The surface covered by the nanobody was an almost entirely helical face of a PBS lyase HEAT domain protein repeat-containing protein from Methanomicrobiales. On this face, exposed leucines, alanines and a tryptophan lay among polar and charged side chains. All structures and effects on binding described here were estimated by modeling, and none has been tested by experiment.

Target sequence: MATLDDIDTLRDDRDIDGLIRALDDTDEHVRAQAALSLGTIADPKAREPLDRMRNEDPSPSAREAAGTAYKWLVGRLQEVEVSRRPGTPPNR

Starting nanobody sequence: QLQLQESGPGLVKPSETLSLTCTVSGGAILSLLDRWSWIRQPPGKGLEWIGHIYAAGVAFYNPSLKNRVTISVDTSKNQFSLKLSSVTAADTAVYYCARPGSSPTDFASRGQGTLVTVSS

Backbone model:
């Protein structure tokens, strides 16, 4: 069982696999903190786990956290993809 | 240094809603991972976590209070708030707002507390 402080340490260390494992913690607070941490890091590895969590987590608040994190991550990934396309004009 | 200050009525009638505001100064409610928290201490008892909210508006509540509690955040005012409905004498307590610190010695992340008495 992880604590919220454990999750904050995993985030500071950018331990993506550790954070993804914490999405399966029994404590909804731990799951939510892990989801938000993954969203701020925006590593592509977290996309599918966050997508599953935002749809399937038994906790409404944890689903909301995962949904928020998912949107941050997808938005970040789309920014990177657009920046790398030759000739793509800036989006303002 | 980050400072938190509770404000609101010190006396609330039974069955009414307790409403408190925490004003944050010396820092902003911006970090997406901070847990802006409400805690209380009834007379003669230990601290009880009420709930917390992230800047993005995601909130969690103590299951024993879940149906009566709402926490909200207004980042433009650098404030977050507590509403606790249907109060009884058991809700009389000193209420604190807090941001959990990054270390065990960071006590500056909690307000001084405000006593709310539920009484006719």
């Amino acid at each position: 069982m992880a604590t919220l402080d454990d999750i904050d340490t995993l985030r500071d260390d950018r331990d993506i696999d550790g954070l993804i494992r914490a999405l399966d913690d029994t404590d909804e607070h731990v799951r939510a903190q892990a989801a938000l941490s993954l969203g701020t890091i925006a590593d592509p590895k977290a996309r599918e786990p966050l997508d599953r969590m935002r749809n399937e987590d038994p906790s409404p608040s944890a689903r909301e956290a995962a949904g928020t994190a998912y949107k941050w991550l997808v938005g970040r990934l789309q920014e990177v993809e657009v920046s790398r396309r030759p000739g793509t004009p800036p989006n303002r | 240094q980050l400072q938190l200050q509770e404000s609101g009525p010190g006396l609330v009638k039974p069955s009414e809603t307790l409403s408190l505001t925490c004003t944050v100064s010396g820092g902003a409610i911006l970090s997406l991972l901070d847990r802006w928290s409400w805690i209380r201490q009834p007379p003669g008892k230990g601290l009880e976590w009420i709930g917390h909210i992230y800047a993005a508006g995601v909130a969690f509540y103590n299951p024993s209070l879940k149906n009566r509690v709402t926490i909200s955040v207004d980042t433009s005012k650098n404030q977050f708030s507590l509403k606790l409905s249907s109060v009884t004498a058991a809700d009389t307590a000193v209420y604190y707002c807090a941001r959990p610190g990054s270390s065990p010695t960071d006590f500056a992340s909690r307000g001084q507390g405000t006593l709310v008495t539920v009484s006719s």

Residues are numbered sequentially along each chain, without an antibody numbering scheme. In the starting model, the binder's CDR1 loop placed L32, L33 and R35 against the target, while CDR2 contributed Y54, A56, V58, A59 and F60. The framework residue W49 rested on target H29. Each trial was compared with the incumbent, the best design up to that point.

In the first trial, a swap of R to A at position 35 was predicted to be deleterious. The arginine had lain against target L4, formed a salt bridge with target D8 and hydrogen-bonded to target Q33. Alanine, short and uncharged, kept no stable contact, and the loss of these interactions probably accounted for the result.

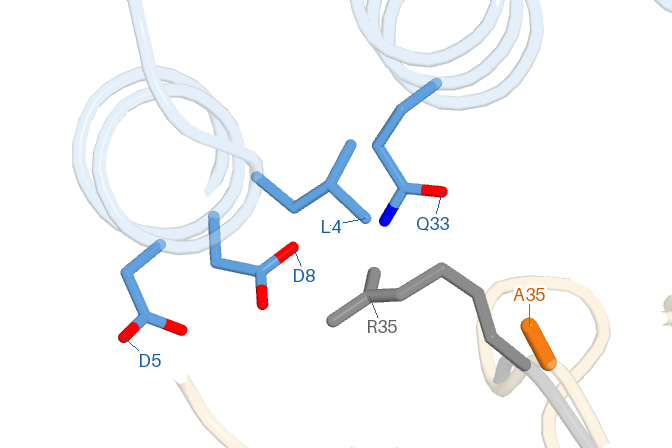
R to A at binder position 35, with the old side chain in gray, the new one in orange and target L4, D5, D8 and Q33 in blue. Here and below, any dashes link polar atoms that lie close in one sampled model; some don't hold up in repeat predictions, and the text doesn't count them.

Swapping A to L at position 56 was expected to reduce affinity. Both residues touched target W72, so the larger side chain found no new partner. Leucine may have fitted less comfortably beside the indole ring, although the contacts alone did not explain the decline.

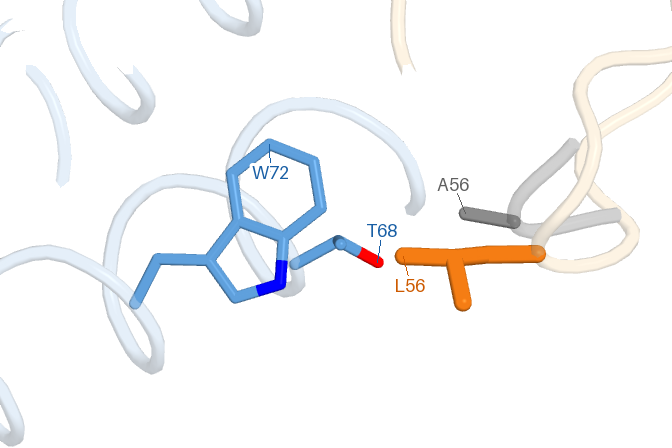
A to L at binder position 56, beside target T68 and W72.

With R to Y at position 35, predicted binding was weaker. Tyrosine preserved the contact with target L4 but lost the salt bridge to D8 and the hydrogen bond to Q33. Bulk at this site was apparently no substitute for the polar interactions of the guanidinium group.

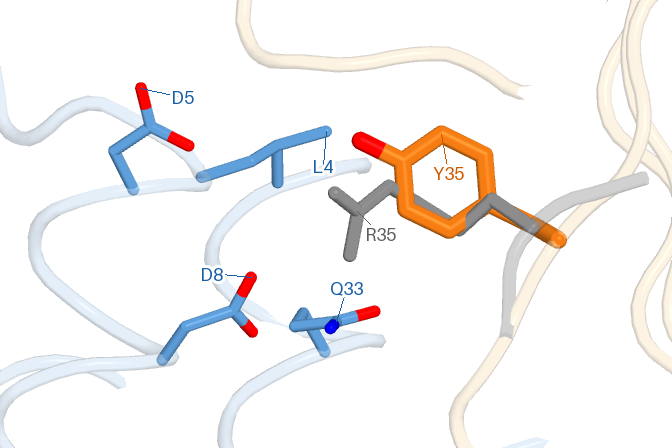
R to Y at binder position 35, with target L4, D5, D8 and Q33.

The swap of R to I at position 35 was far inferior by the score. The variant could not be placed reliably on the target, leaving no new contacts to interpret. A branched hydrocarbon has neither the reach nor the hydrogen-bond donors with which arginine had engaged target D8 and Q33, but this did not explain why it fared worse than alanine.

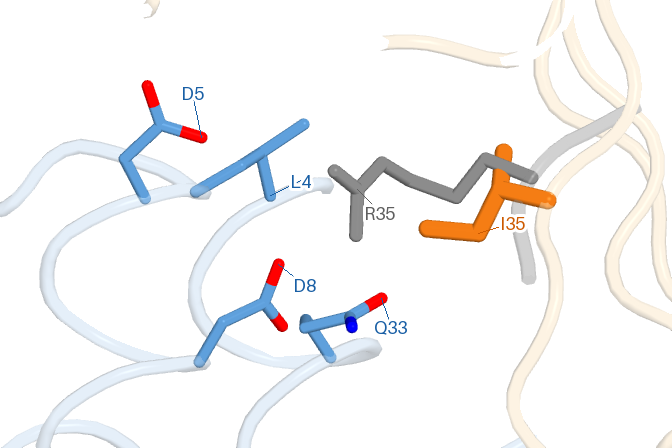
R to I at binder position 35, overlaid on the incumbent's pose near target L4, D5, D8 and Q33.

The fifth trial, A to N at position 59, weakened predicted binding. The hydrogen bond to target S61 came from the binder's backbone and survived the swap. Asparagine thus added a polar group without adding a target contact, and the cause of the penalty was not evident at the interface.

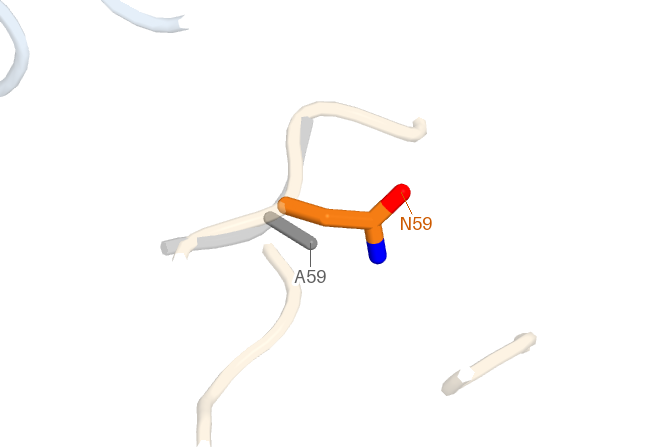
A to N at binder position 59, with no target residue near enough to be drawn.

A swap of Y to F at position 54 was inferior by the score. The ring still lay against target Q33 and L36, but removing the hydroxyl eliminated the hydrogen bond to Q33. Binder V58 gained a contact with target S61, which seemingly did not compensate. Because the two side chains differ only by that hydroxyl, the comparison suggested that the hydrogen bond was useful.

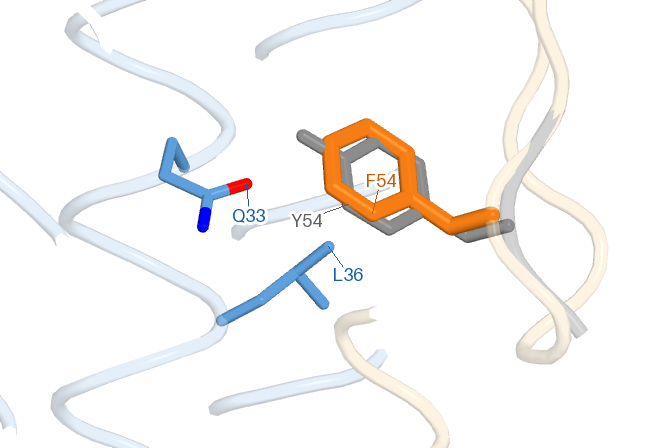
Y to F at binder position 54, beside target Q33 and L36.

Predicted binding was much weaker after a swap of F to Y at position 60. Phenylalanine had nestled among target E28, H29, A32 and S61, whereas the variant yielded no trustworthy arrangement of the complex. One plausible reading was that this niche had no room for a hydroxyl at the ring's tip, or no partner to repay the cost of removing it from water.

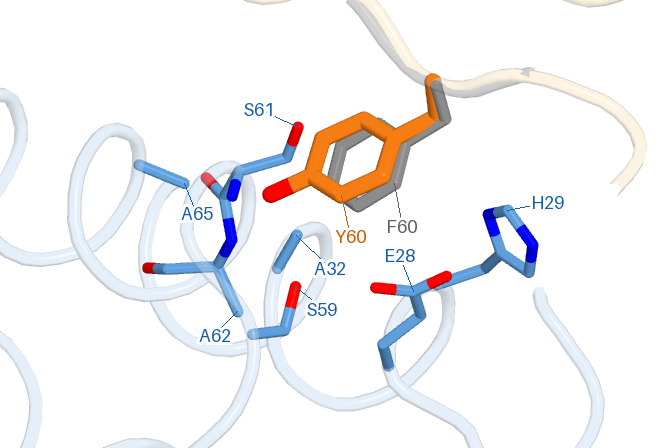
F to Y at binder position 60, overlaid on the incumbent's pose among target E28, H29, A32, S59, S61, A62 and A65.

The next swap, Y to L at position 54, was expected to reduce affinity. Leucine retained the hydrophobic contact with target L36 but neither touched nor hydrogen-bonded to target Q33. Binder V58 again picked up target S61. As with phenylalanine, a purely nonpolar side chain appeared to serve only part of a site that offered both a leucine and an amide.

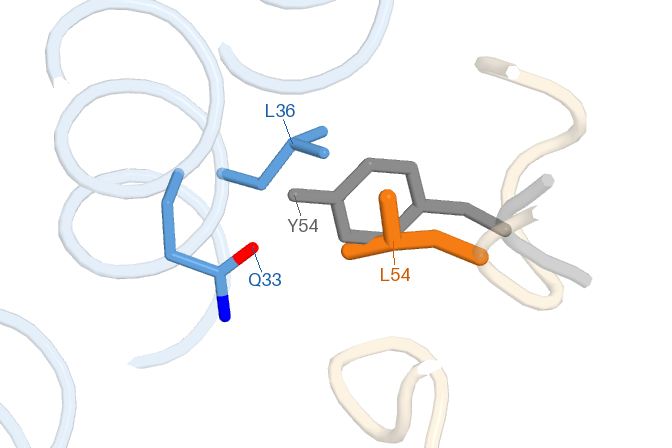
Y to L at binder position 54, with target Q33 and L36.

In the ninth trial, V to H at position 58 was predicted to be strongly deleterious. Valine had sat against target E64 and A65, and with histidine the binding orientation became uncertain. The larger, more polar imidazole may have been poorly suited to lying so close to the target helix.

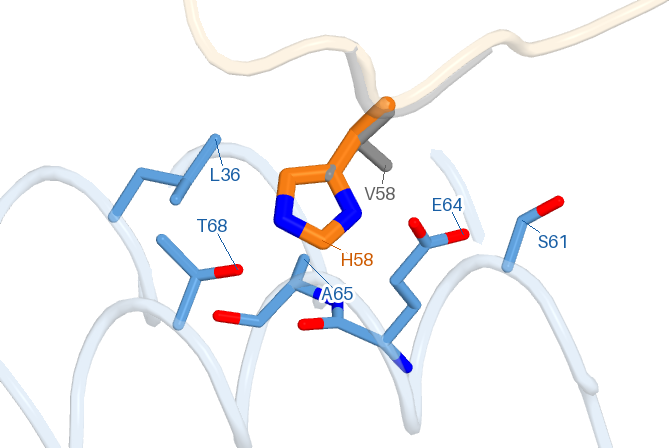
V to H at binder position 58, overlaid on the incumbent's pose near target L36, S61, E64, A65 and T68.

Swapping L to P at position 32 was expected to enhance affinity. Leucine had touched target T40 and W72, while proline touched only W72 in this model, and binder V58 gained a contact with target S61. That gain had also appeared in inferior variants, so it was unlikely to be the whole explanation. Proline restricts the backbone and may have steadied CDR1 while presenting its ring to the tryptophan. This variant became the incumbent.

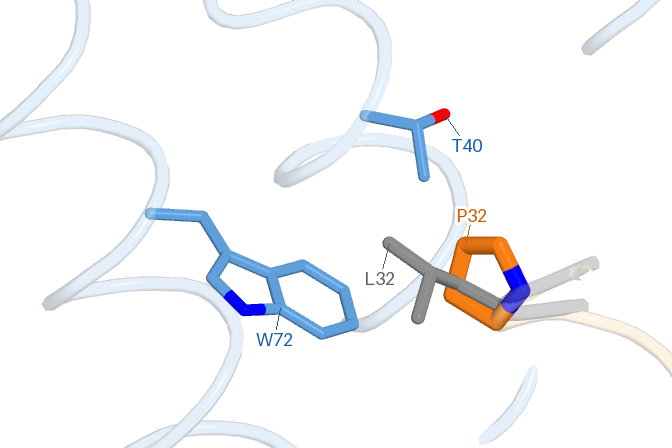
L to P at binder position 32, beside target T40 and W72.

On the new incumbent, Y to F at position 54 again gave weaker predicted binding. Tyrosine had here hydrogen-bonded to target Q33 and leaned on target L36, whereas phenylalanine touched both without the bond. Elsewhere, binder H52 met target H29, and binder S102 formed a backbone-to-backbone hydrogen bond with target L4. The decline despite these additions strengthened the case for the tyrosine hydroxyl.

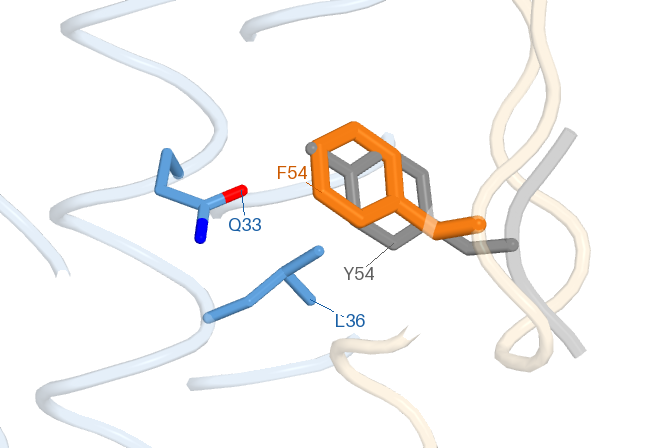
Y to F at binder position 54 in the P32 background, with target Q33 and L36.

The twelfth trial combined R to S at position 35 with Y to S at position 54 and was far inferior by the score. In the incumbent, both residues hydrogen-bonded to target Q33, with the arginine also touching target L4 and the tyrosine target L36. The salt bridge to target D8 was already absent from that model. No dependable complex emerged for the variant. The serines were probably too short to reach the same partners, although the effects of the two swaps could not be separated.

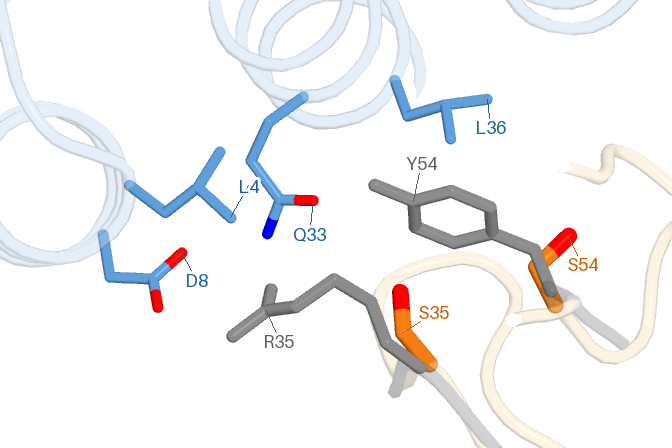
R to S at binder position 35 and Y to S at position 54, overlaid on the incumbent's pose near target L4, D8, Q33 and L36.

A swap of L to D at position 30 was predicted to be beneficial. Neither residue made a persistent contact with the target, so the interface offered no direct explanation. Aspartate may have better suited a solvent-facing part of CDR1, or influenced the shape of the loop. D30 was carried forward alongside P32.

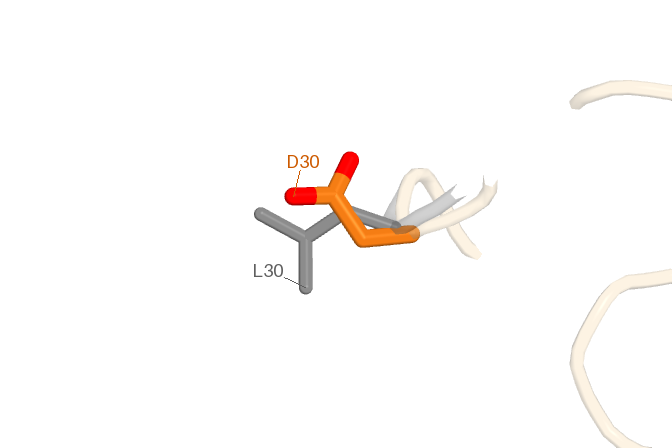
L to D at binder position 30, with no target residue near enough to be drawn.

With L to A at position 33, predicted binding was much weaker. Leucine had spanned target R11, L36, S37 and T40. Alanine kept the backbone hydrogen bond to target Q33, but its methyl group reached only L36. Binder R35 regained its salt bridge with target D8, and binder Y54 its packing against Q33, yet these apparently could not make up for the surface left uncovered.

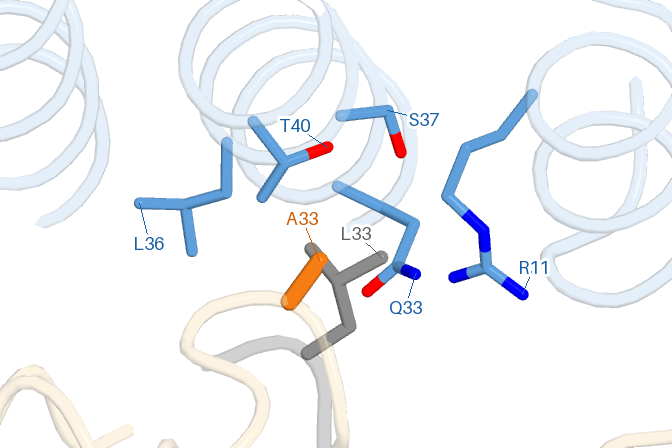
L to A at binder position 33, among target R11, Q33, L36, S37 and T40.

Together, P to W at position 32 and F to Y at position 60 were expected to reduce affinity greatly. In this incumbent, proline touched both T40 and W72 of the target, and phenylalanine still lay among target E28, H29, A32 and S61. The variant's position on the target could not be resolved with confidence. Tyrosine at position 60 had been highly unfavorable on its own and might have sufficed to cause the decline, leaving the effect of tryptophan unknown.

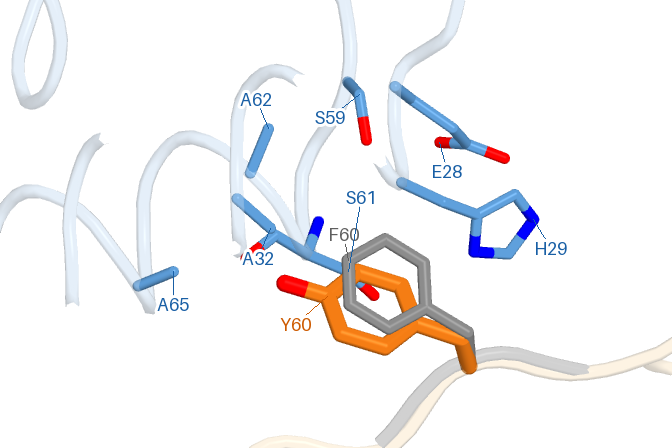
F to Y at binder position 60, shown on the incumbent's pose with target E28, H29, A32, S59, S61, A62 and A65.

Pairing S to G at position 31 with V to I at position 58 proved superior by the score. Neither serine nor glycine at position 31 engaged the target consistently. Isoleucine kept the contacts of valine with target S61, E64 and A65 and, being one carbon larger, also reached target L36. Extended hydrophobic packing was a plausible cause, but glycine might also have eased the conformation of CDR1, and neither swap was tested alone. Both were retained.

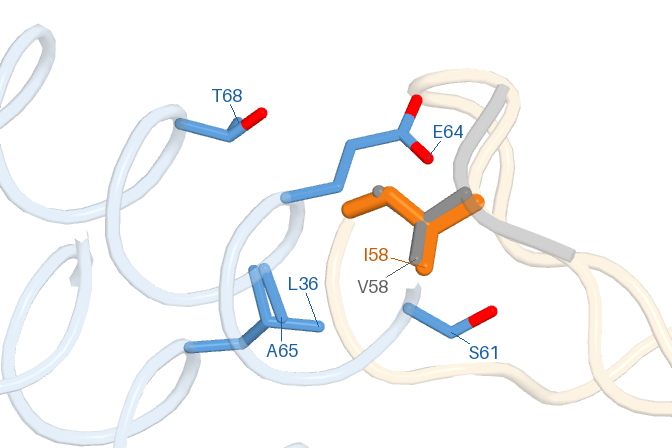
V to I at binder position 58, with target L36, S61, E64, A65 and T68.

The resulting design was the best overall, and its predicted binding was much stronger than that of the starting nanobody. It carried L to D at position 30, S to G at position 31, L to P at position 32 and V to I at position 58. Its interface was modeled with confidence and included a contact between S102 of CDR3 and target D5.

Final nanobody sequence: QLQLQESGPGLVKPSETLSLTCTVSGGAIDGPLDRWSWIRQPPGKGLEWIGHIYAAGIAFYNPSLKNRVTISVDTSKNQFSLKLSSVTAADTAVYYCARPGSSPTDFASRGQGTLVTVSS

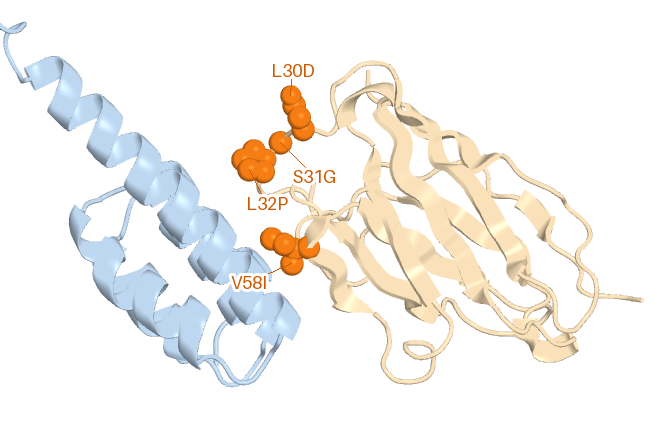
The whole final complex, with the target in pale blue, the binder in pale orange and the side chains that differ from the start as orange spheres.

Overall, the predictions favored a binder that held this helical face mainly through CDR1 and CDR2, combining closely fitted nonpolar side chains with hydrogen bonds to target Q33. The preferred nonpolar residues were leucine at position 33, across target R11, L36, S37 and T40, phenylalanine at position 60, beside target H29 and A32, and a branched aliphatic residue at position 58, where isoleucine was favored in company with G31. Arginine at position 35 and tyrosine at position 54 supplied side chains long and polar enough to bond with Q33. Proline was preferred to leucine at position 32, next to target W72, as was aspartate at position 30, outside the contact surface. The predictions disfavored replacing the alanines at positions 56 and 59 with leucine and asparagine, respectively, and every replacement tried for binder R35 or Y54. The swaps most to be avoided were alanine at position 33, isoleucine at 35, histidine at 58, tyrosine at 60, and serine at both 35 and 54.